# Substitutions in a minibinder against an Archangiaceae MORN repeat variant

A proline, set between an aspartate and an alanine in a loop, distinguished the site examined on the target, a MORN repeat variant from Archangiaceae. The strands beside this loop offered a mixture of charged, polar and hydrophobic side chains.

Target sequence: MKLYPRTFTTLTVALLTASPALAMDKRQADALCASWKLECPAGATASGGPKDPAGTLECRAVKKGRPVLHGPSVTCADGEGQSWGDYQDGKKQGRHVTLNSDGSWSEENFAGGKLEGRSVEYDARGQLLSEAFFQAGKRHGPSRTYSQGVLTSEETWEKGRKVKKPGKASRQE

Starting binder, 72 residues: SRYDRFVEMIGRRLKRRFGVEVVFDPEGRISLFRMPDGVILRFQADPDADDDEAQLAFRDFLREAVGAHLRR

Here is the predicted structure of the unmutated complex.
């Protein structure tokens, strides 16, 4: 018989509320670009529309008398999302997606406006092109490049500096 | 840069939807907008602004200058 303290239940809920399910995917971005209706967090107001020259639908708040982005934002072209992500108090937060003109795309993660965690690029067929990891805006961890799905280069970074790999077996022995 | 990709993406929309041609110099962060009536508008992002600040300023210029001109 297993009896869990009540605090375990609370911890599990907290972890689930931080899940990637809060990040906008392409279908949600496309739906925003079709409807031009955006729900904003408290204190922010949706701005943009089908006639907007920027093609952007975004949440704006006023902070110290100036507009800042606060909430989701999407840039649209031809009824589809082309770039989207979330902002908090004028700074990028969470996963941001950018579609490139050649059909490739990138996904970057931000905390407080700085790159944080995994950043990736995909080719137009959805194959991984590159992968890097960031901490407080600086490369930290592996950086990888790929060609047609095959790893072609790997470097390790720490606090924005490339780290020499200690003797690879293939090099020294 | 992310700012450069944003400007290029918006430039394609401006041409397709509004007939505005955009010439972008990424080194100077300078955008020239050739309006349908031949008027040229110029925007330069602050060279010290990060990419997010530059994108917001570019959006504001689009709405306040380019959009206002198109409605004339």
């Amino acid at each position: 018989m297993k009896l869990y303290p009540r605090t375990f239940t609370t911890l599990t809920v907290a972890l689930l509320t931080a899940s990637p399910a809060l990040a906008m995917d392409k279908r949600q971005a496309d739906a925003l670009c079709a409807s031009w209706k955006l729900e904003c967090p408290a204190g922010a107001t949706a701005s943009g529309g089908p006639k907007d020259p920027a093609g952007t639908l975004e949440c704006r708040a006023v902070k110290k008398g100036r507009p800042v982005l606060h909430g989701p934002s999407v840039t649209c072209a031809d009824g589809e999302g082309q770039s989207w992500g979330d902002y908090q108090d004028g700074k990028k937060q969470g996963r941001h997606v950018t579609l490139n003109s050649d059909g490739s795309w990138s996904e970057e993660n931000f905390a407080g406006g700085k790159l944080e965690g995994r950043s990736v690029e995909y080719d137009a067929r959805g194959q991984l092109l590159s992968e890097a990891f960031f901490q407080a805006g600086k490369r930290h961890g592996p950086s990888r490049t790929y060609s047609q799905g095959v790893l072609t280069s790997e470097e390790t970074w720490e606090k924005g500096r490339k780290v020499k790999k200690p003797g690879k077996a293939s090099r020294q022995e | 840069s992310r700012y450069d990709r944003f400007v290029e993406m918006i430039g394609r929309r401006l041409k397709r939807r509004f007939g505005v041609e955009v010439v972008f110099d990424p080194e100077g962060r300078i955008s020239l907008f050739r309006m349908p009536d031949g008027v040229i508008l110029r925007f330069q992002a602050d060279p010290d602004a990060d990419d997010d600040e530059a994108q917001l300023a570019f959006r504001d210029f689009l709405r306040e200058a380019v959009g206002a001109h198109l409605r004339r």

All structures and changes in binding came from computation, not measurement. Each mutant was made from, and compared with, the best design so far, termed the parent sequence.

## R2A and L14K

Both substitutions lay in the binder's first helix. The starting design could not be placed reliably on the target, so R2 and L14 had no assignable partners. When both were replaced, predicted recognition deteriorated. The mutant also lacked a reliable placement, leaving the loss unexplained.

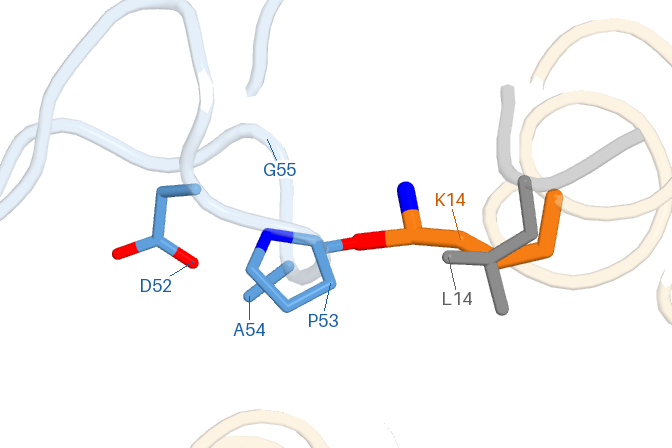
L14K is shown near target D52, P53, A54 and G55, with the old side chain gray, the new one orange and target residues blue. These views use one predicted model apiece and draw its polar contacts as dashes; a bond that most other predictions lack is treated as absent in the text.

## L56F

L56, in the second helix, likewise had no defined contacts. Phenylalanine here made the binder engage the target about equally well in the prediction. Its position remained uncertain, and the substitution was set aside.

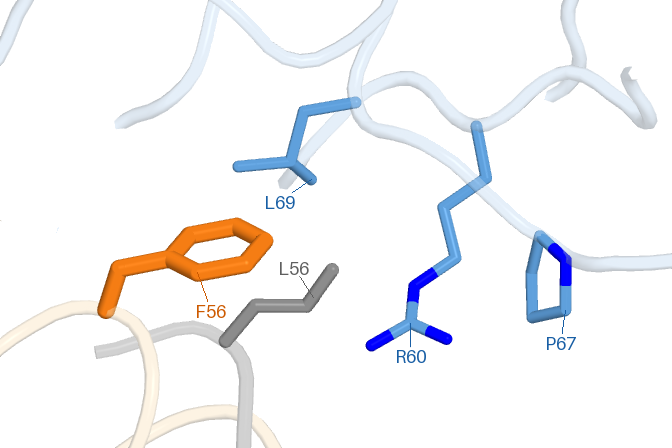
L56F is shown with target R60, P67 and L69.

## I10H and R63S

This mutant altered one residue in each helix, neither with known partners. Compared with the parent sequence, it produced tighter predicted binding, and both substitutions were carried forward. A defined complex emerged, with H10 against target A54 and S63 hydrogen-bonded to target D52. A small hydroxyl plausibly suited the loop, although this mutant could not separate the two contributions.

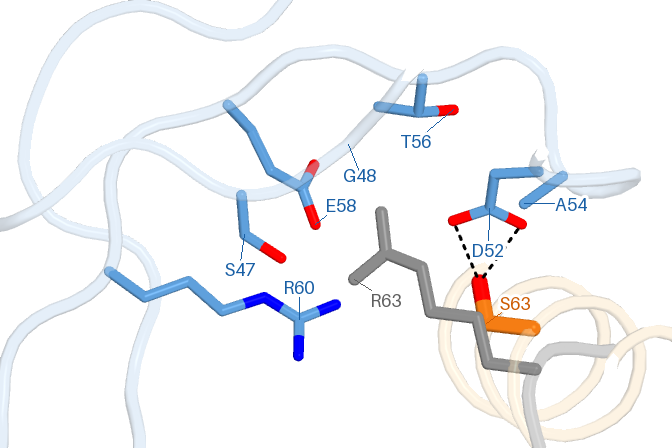
R63S is shown with target S47, G48, D52, A54, T56, E58 and R60.

## M9F

M9, in the first helix, rested against target Q82. Once it became phenylalanine, predicted recognition improved, and M9F joined the parent sequence. F9 kept Q82 and also reached target A77, suggesting that a broad, rigid ring covered the strand surface better than flexible methionine.

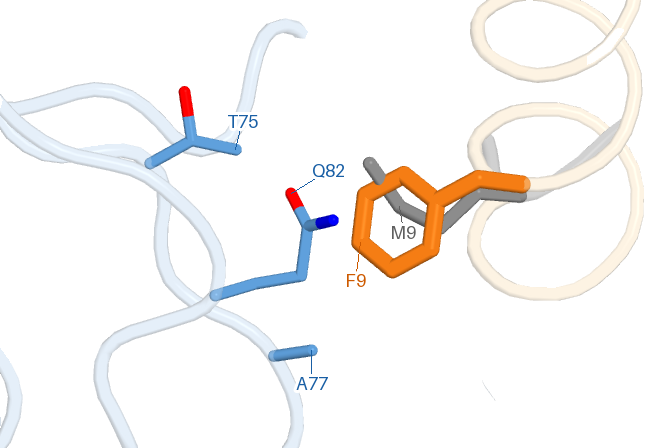
M9F is shown with target T75, A77 and Q82.

## R16I and L70M

First-helix R16 formed a salt bridge with target D78, while second-helix L70 lay against the loop proline, target P53. The substitutions made the design bind worse in the model. The binder adopted a different pose, in which I16 only grazed P53 and M70 still leaned on it. The lost bridge, the more flexible methionine or the repositioning could each have contributed.

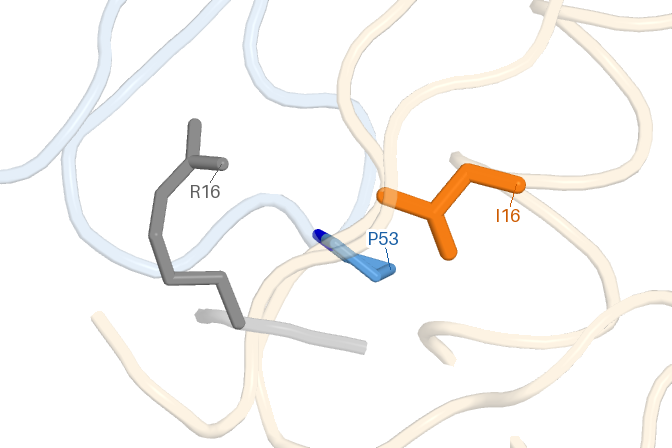
R16I is shown with target P53, the old binder superimposed on the new pose.

## H10Y and L70Q

In the parent sequence, H10 now only brushed target A54 and T75, and L70 met target P53. By comparison, the double mutant gave far looser predicted binding. It could not be placed with confidence. Tyrosine may have fitted poorly beside the loop, or polar glutamine may have been a poor partner for proline.

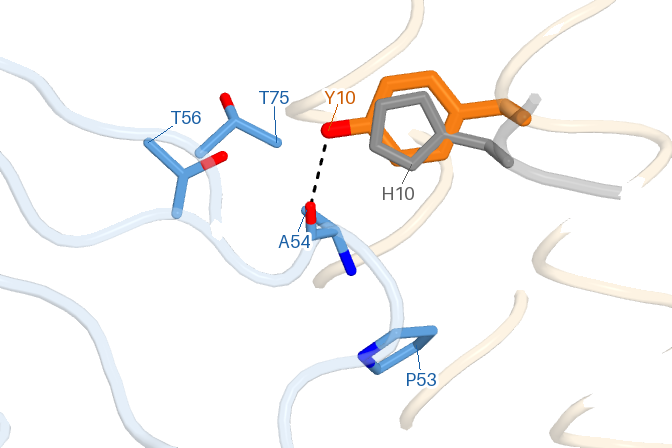
H10Y is shown with target P53, A54, T56 and T75.

## H10V

Here H10, with its light touch on target A54 and T75, was changed alone. With valine in place, predicted recognition deteriorated sharply, and no reliable complex remained. Histidine therefore mattered more than its sparse contacts explained, perhaps through its polarity or because β-branched valine sits poorly in helices.

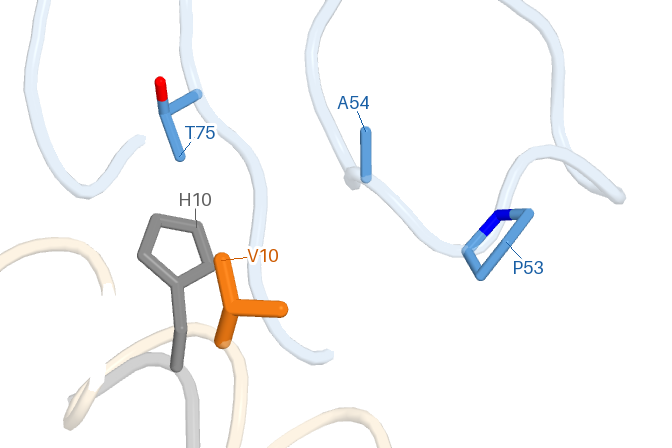
H10V is shown with target P53, A54 and T75.

## L56F and D60L

In the second helix, L56 skimmed target L69 and Y87, and D60 formed a salt bridge with target R60. Together, the substitutions made predicted binding far better, and both were retained. F56 settled against target R60, P67, V68 and L69, whereas L60 only grazed target R60 and P67. Binder R13 lost its contact with target A77.

The ring probably filled a largely nonpolar patch that leucine had scarcely reached. Yet L56F alone had been neutral in the starting design, so any benefit from it apparently depended on the intervening substitutions or on D60L.

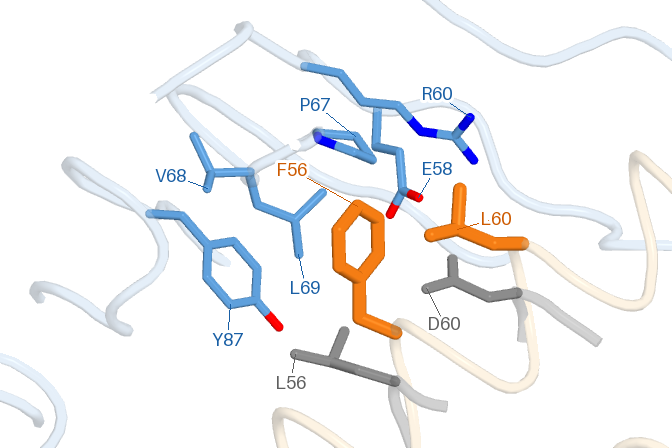
L56F and D60L are shown with target E58, R60, P67, V68, L69 and Y87.

## R17Y and F56I

First-helix R17 hydrogen-bonded to the backbone of target P50, and F56 occupied the patch around target P67. When both were replaced, predicted recognition deteriorated greatly. Y17 bonded instead to target D78, and I56 contacted only target L69 and Y87. Elsewhere, binder F18 met target D52, while binder R59 and S63 gained hydrogen bonds to target Y87 and R60, respectively. These additions seemingly could not offset the lost aromatic packing and loop bond.

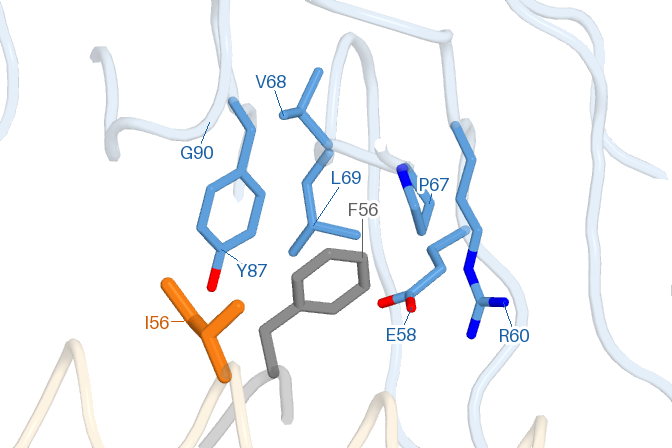
F56I is shown with target E58, R60, P67, V68, L69, Y87 and G90.

## D52E and S63N

The binder's own D52, in the second helix, lay against target K92 in a salt bridge, while S63 bonded to target D52. Relative to the parent sequence, enlarging both produced far looser computed binding. E52 preserved the K92 interactions, whereas N63 pressed on target D52 and bonded to the A54 backbone.

Binder H10 and R59 gained contact with target A54, R13 exchanged its backbone partner A54 for target C76, and L70 left target P53. This rearrangement suggested that asparagine disturbed the fit around the loop, though its effect was not isolated.

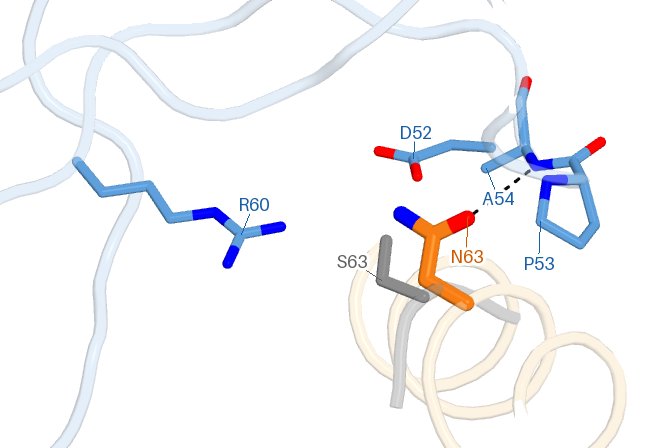
S63N is shown with target D52, P53, A54 and R60.

## F9Y and R17G

F9 by now covered target T75, A77 and Q82, and R17 held the backbone of target P50. This pair of substitutions made the modelled binding worse. Y9 retained only Q82, and G17 had no persistent partner. Reduced packing, the missing hydrogen bond and glycine's tendency to loosen helices were all plausible causes.

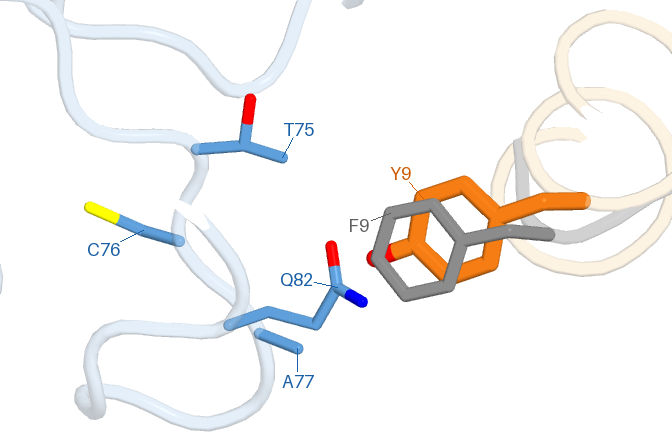
F9Y is shown with target T75, C76, A77 and Q82.

## F18Y and S63E

First-helix F18 lay across target K51 and P53, and S63 bonded to target D52 between them. With both changed, predicted recognition fell steeply. Y18 kept only P53. E63 formed a salt bridge with target R60 but sat close to the similarly charged D52, so repulsion may have compounded the loss of packing.

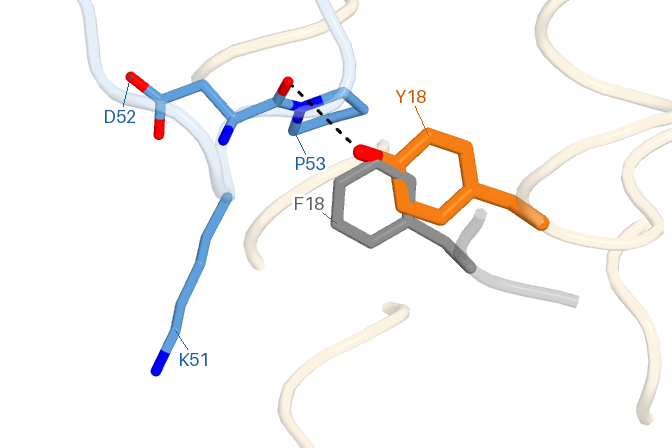
F18Y is shown with target K51, D52 and P53.

## R59H and S63E

Second-helix R59 rested on target T56 and formed a salt bridge with target E58, one turn from the bond between S63 and target D52. Against the parent sequence, the mutant showed far looser predicted binding. No dependable placement was obtained. Shorter, mostly neutral histidine was unlikely to preserve the bridge, but S63E, shared with the preceding mutant, could also have been responsible.

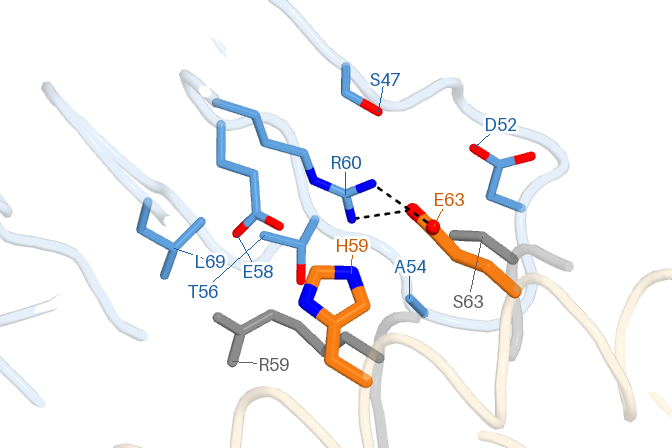
R59H and S63E are shown with target S47, D52, A54, T56, E58, R60 and L69.

## S63R

This substitution restored the starting arginine in place of the serine bonded to target D52. It made the design bind far worse in the prediction. R63 nevertheless lay against target D52, formed salt bridges with it and target E58, and bonded to the T56 backbone. It also approached the positive charge of target R60. Since asparagine and glutamate had accompanied large losses too, limited room offered a more general explanation than charge.

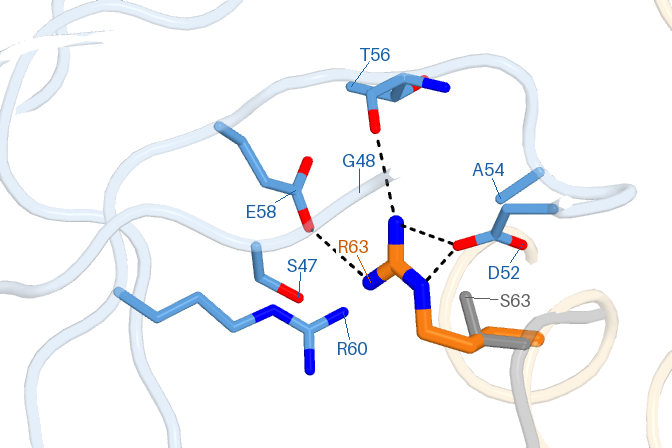
S63R is shown with target S47, G48, D52, A54, T56, E58 and R60.

## F9Y

F9, seated on target T75, A77 and Q82, was now replaced alone. When its ring gained a hydroxyl, predicted recognition deteriorated. Y9 made only glancing contact with target T75, C76, A77 and Q82, probably because the hydroxyl was difficult to bury and unseated the ring.

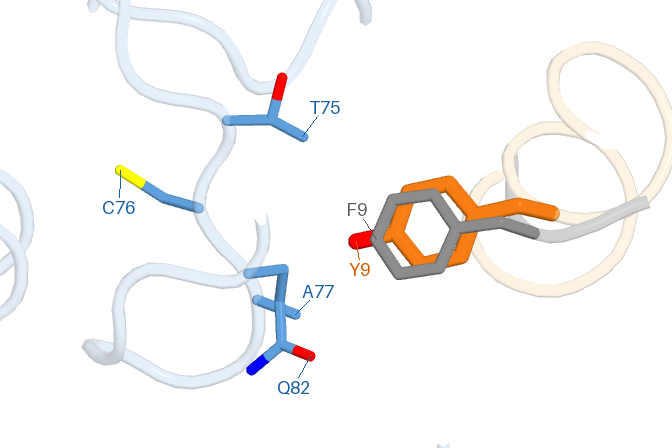
F9Y is shown with target T75, C76, A77 and Q82.

## R16Q

R16 formed a salt bridge with target D78. Glutamine, when compared with the parent sequence, produced roughly equivalent predicted binding and was not adopted. Q16 scarcely reached D78. The bridge thus appeared dispensable, making its loss a less likely explanation for the earlier result with R16I and L70M.

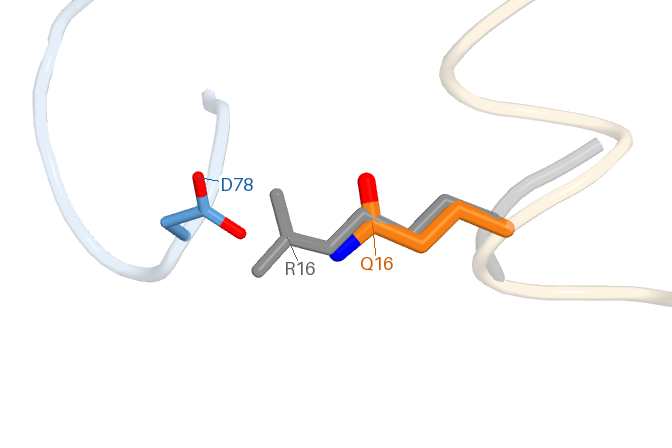
R16Q is shown with target D78.

## Sequence and interface

The best design overall arose from the L56F and D60L mutant and also carried M9F, I10H and R63S. It was predicted to bind far better than the starting design, through a confidently modelled interface.

Final sequence: SRYDRFVEFHGRRLKRRFGVEVVFDPEGRISLFRMPDGVILRFQADPDADDDEAQFAFRLFLSEAVGAHLRR

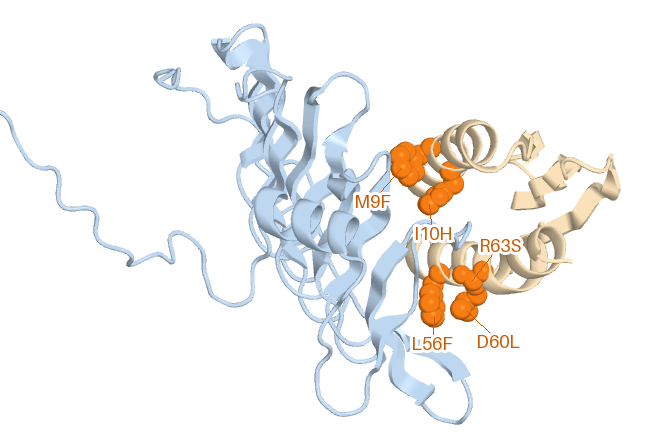
The final complex is shown with the target pale blue, the binder pale orange and side chains differing from the start as orange spheres.

The predictions favored a binder that enclosed the target's proline loop with both helices. Hydrophobic L14, F18, L62, V66 and L70 surrounded target P53, while R13 and R17 hydrogen-bonded to the loop backbone. Binder R2, D52 and R59 paired with target E108, K92 and E58, respectively, although none was tested alone and R2 also lay near the like charge of K92.

On the strands, the predictions favored phenylalanine at binder position 9, over methionine or tyrosine, and at position 56, in company with leucine at 60. Beside the loop, they favored histidine at 10 and a small hydrogen-bonding serine at 63. They argued against valine at 10, a ring hydroxyl at 9 and larger side chains at 63, even those offering additional salt bridges.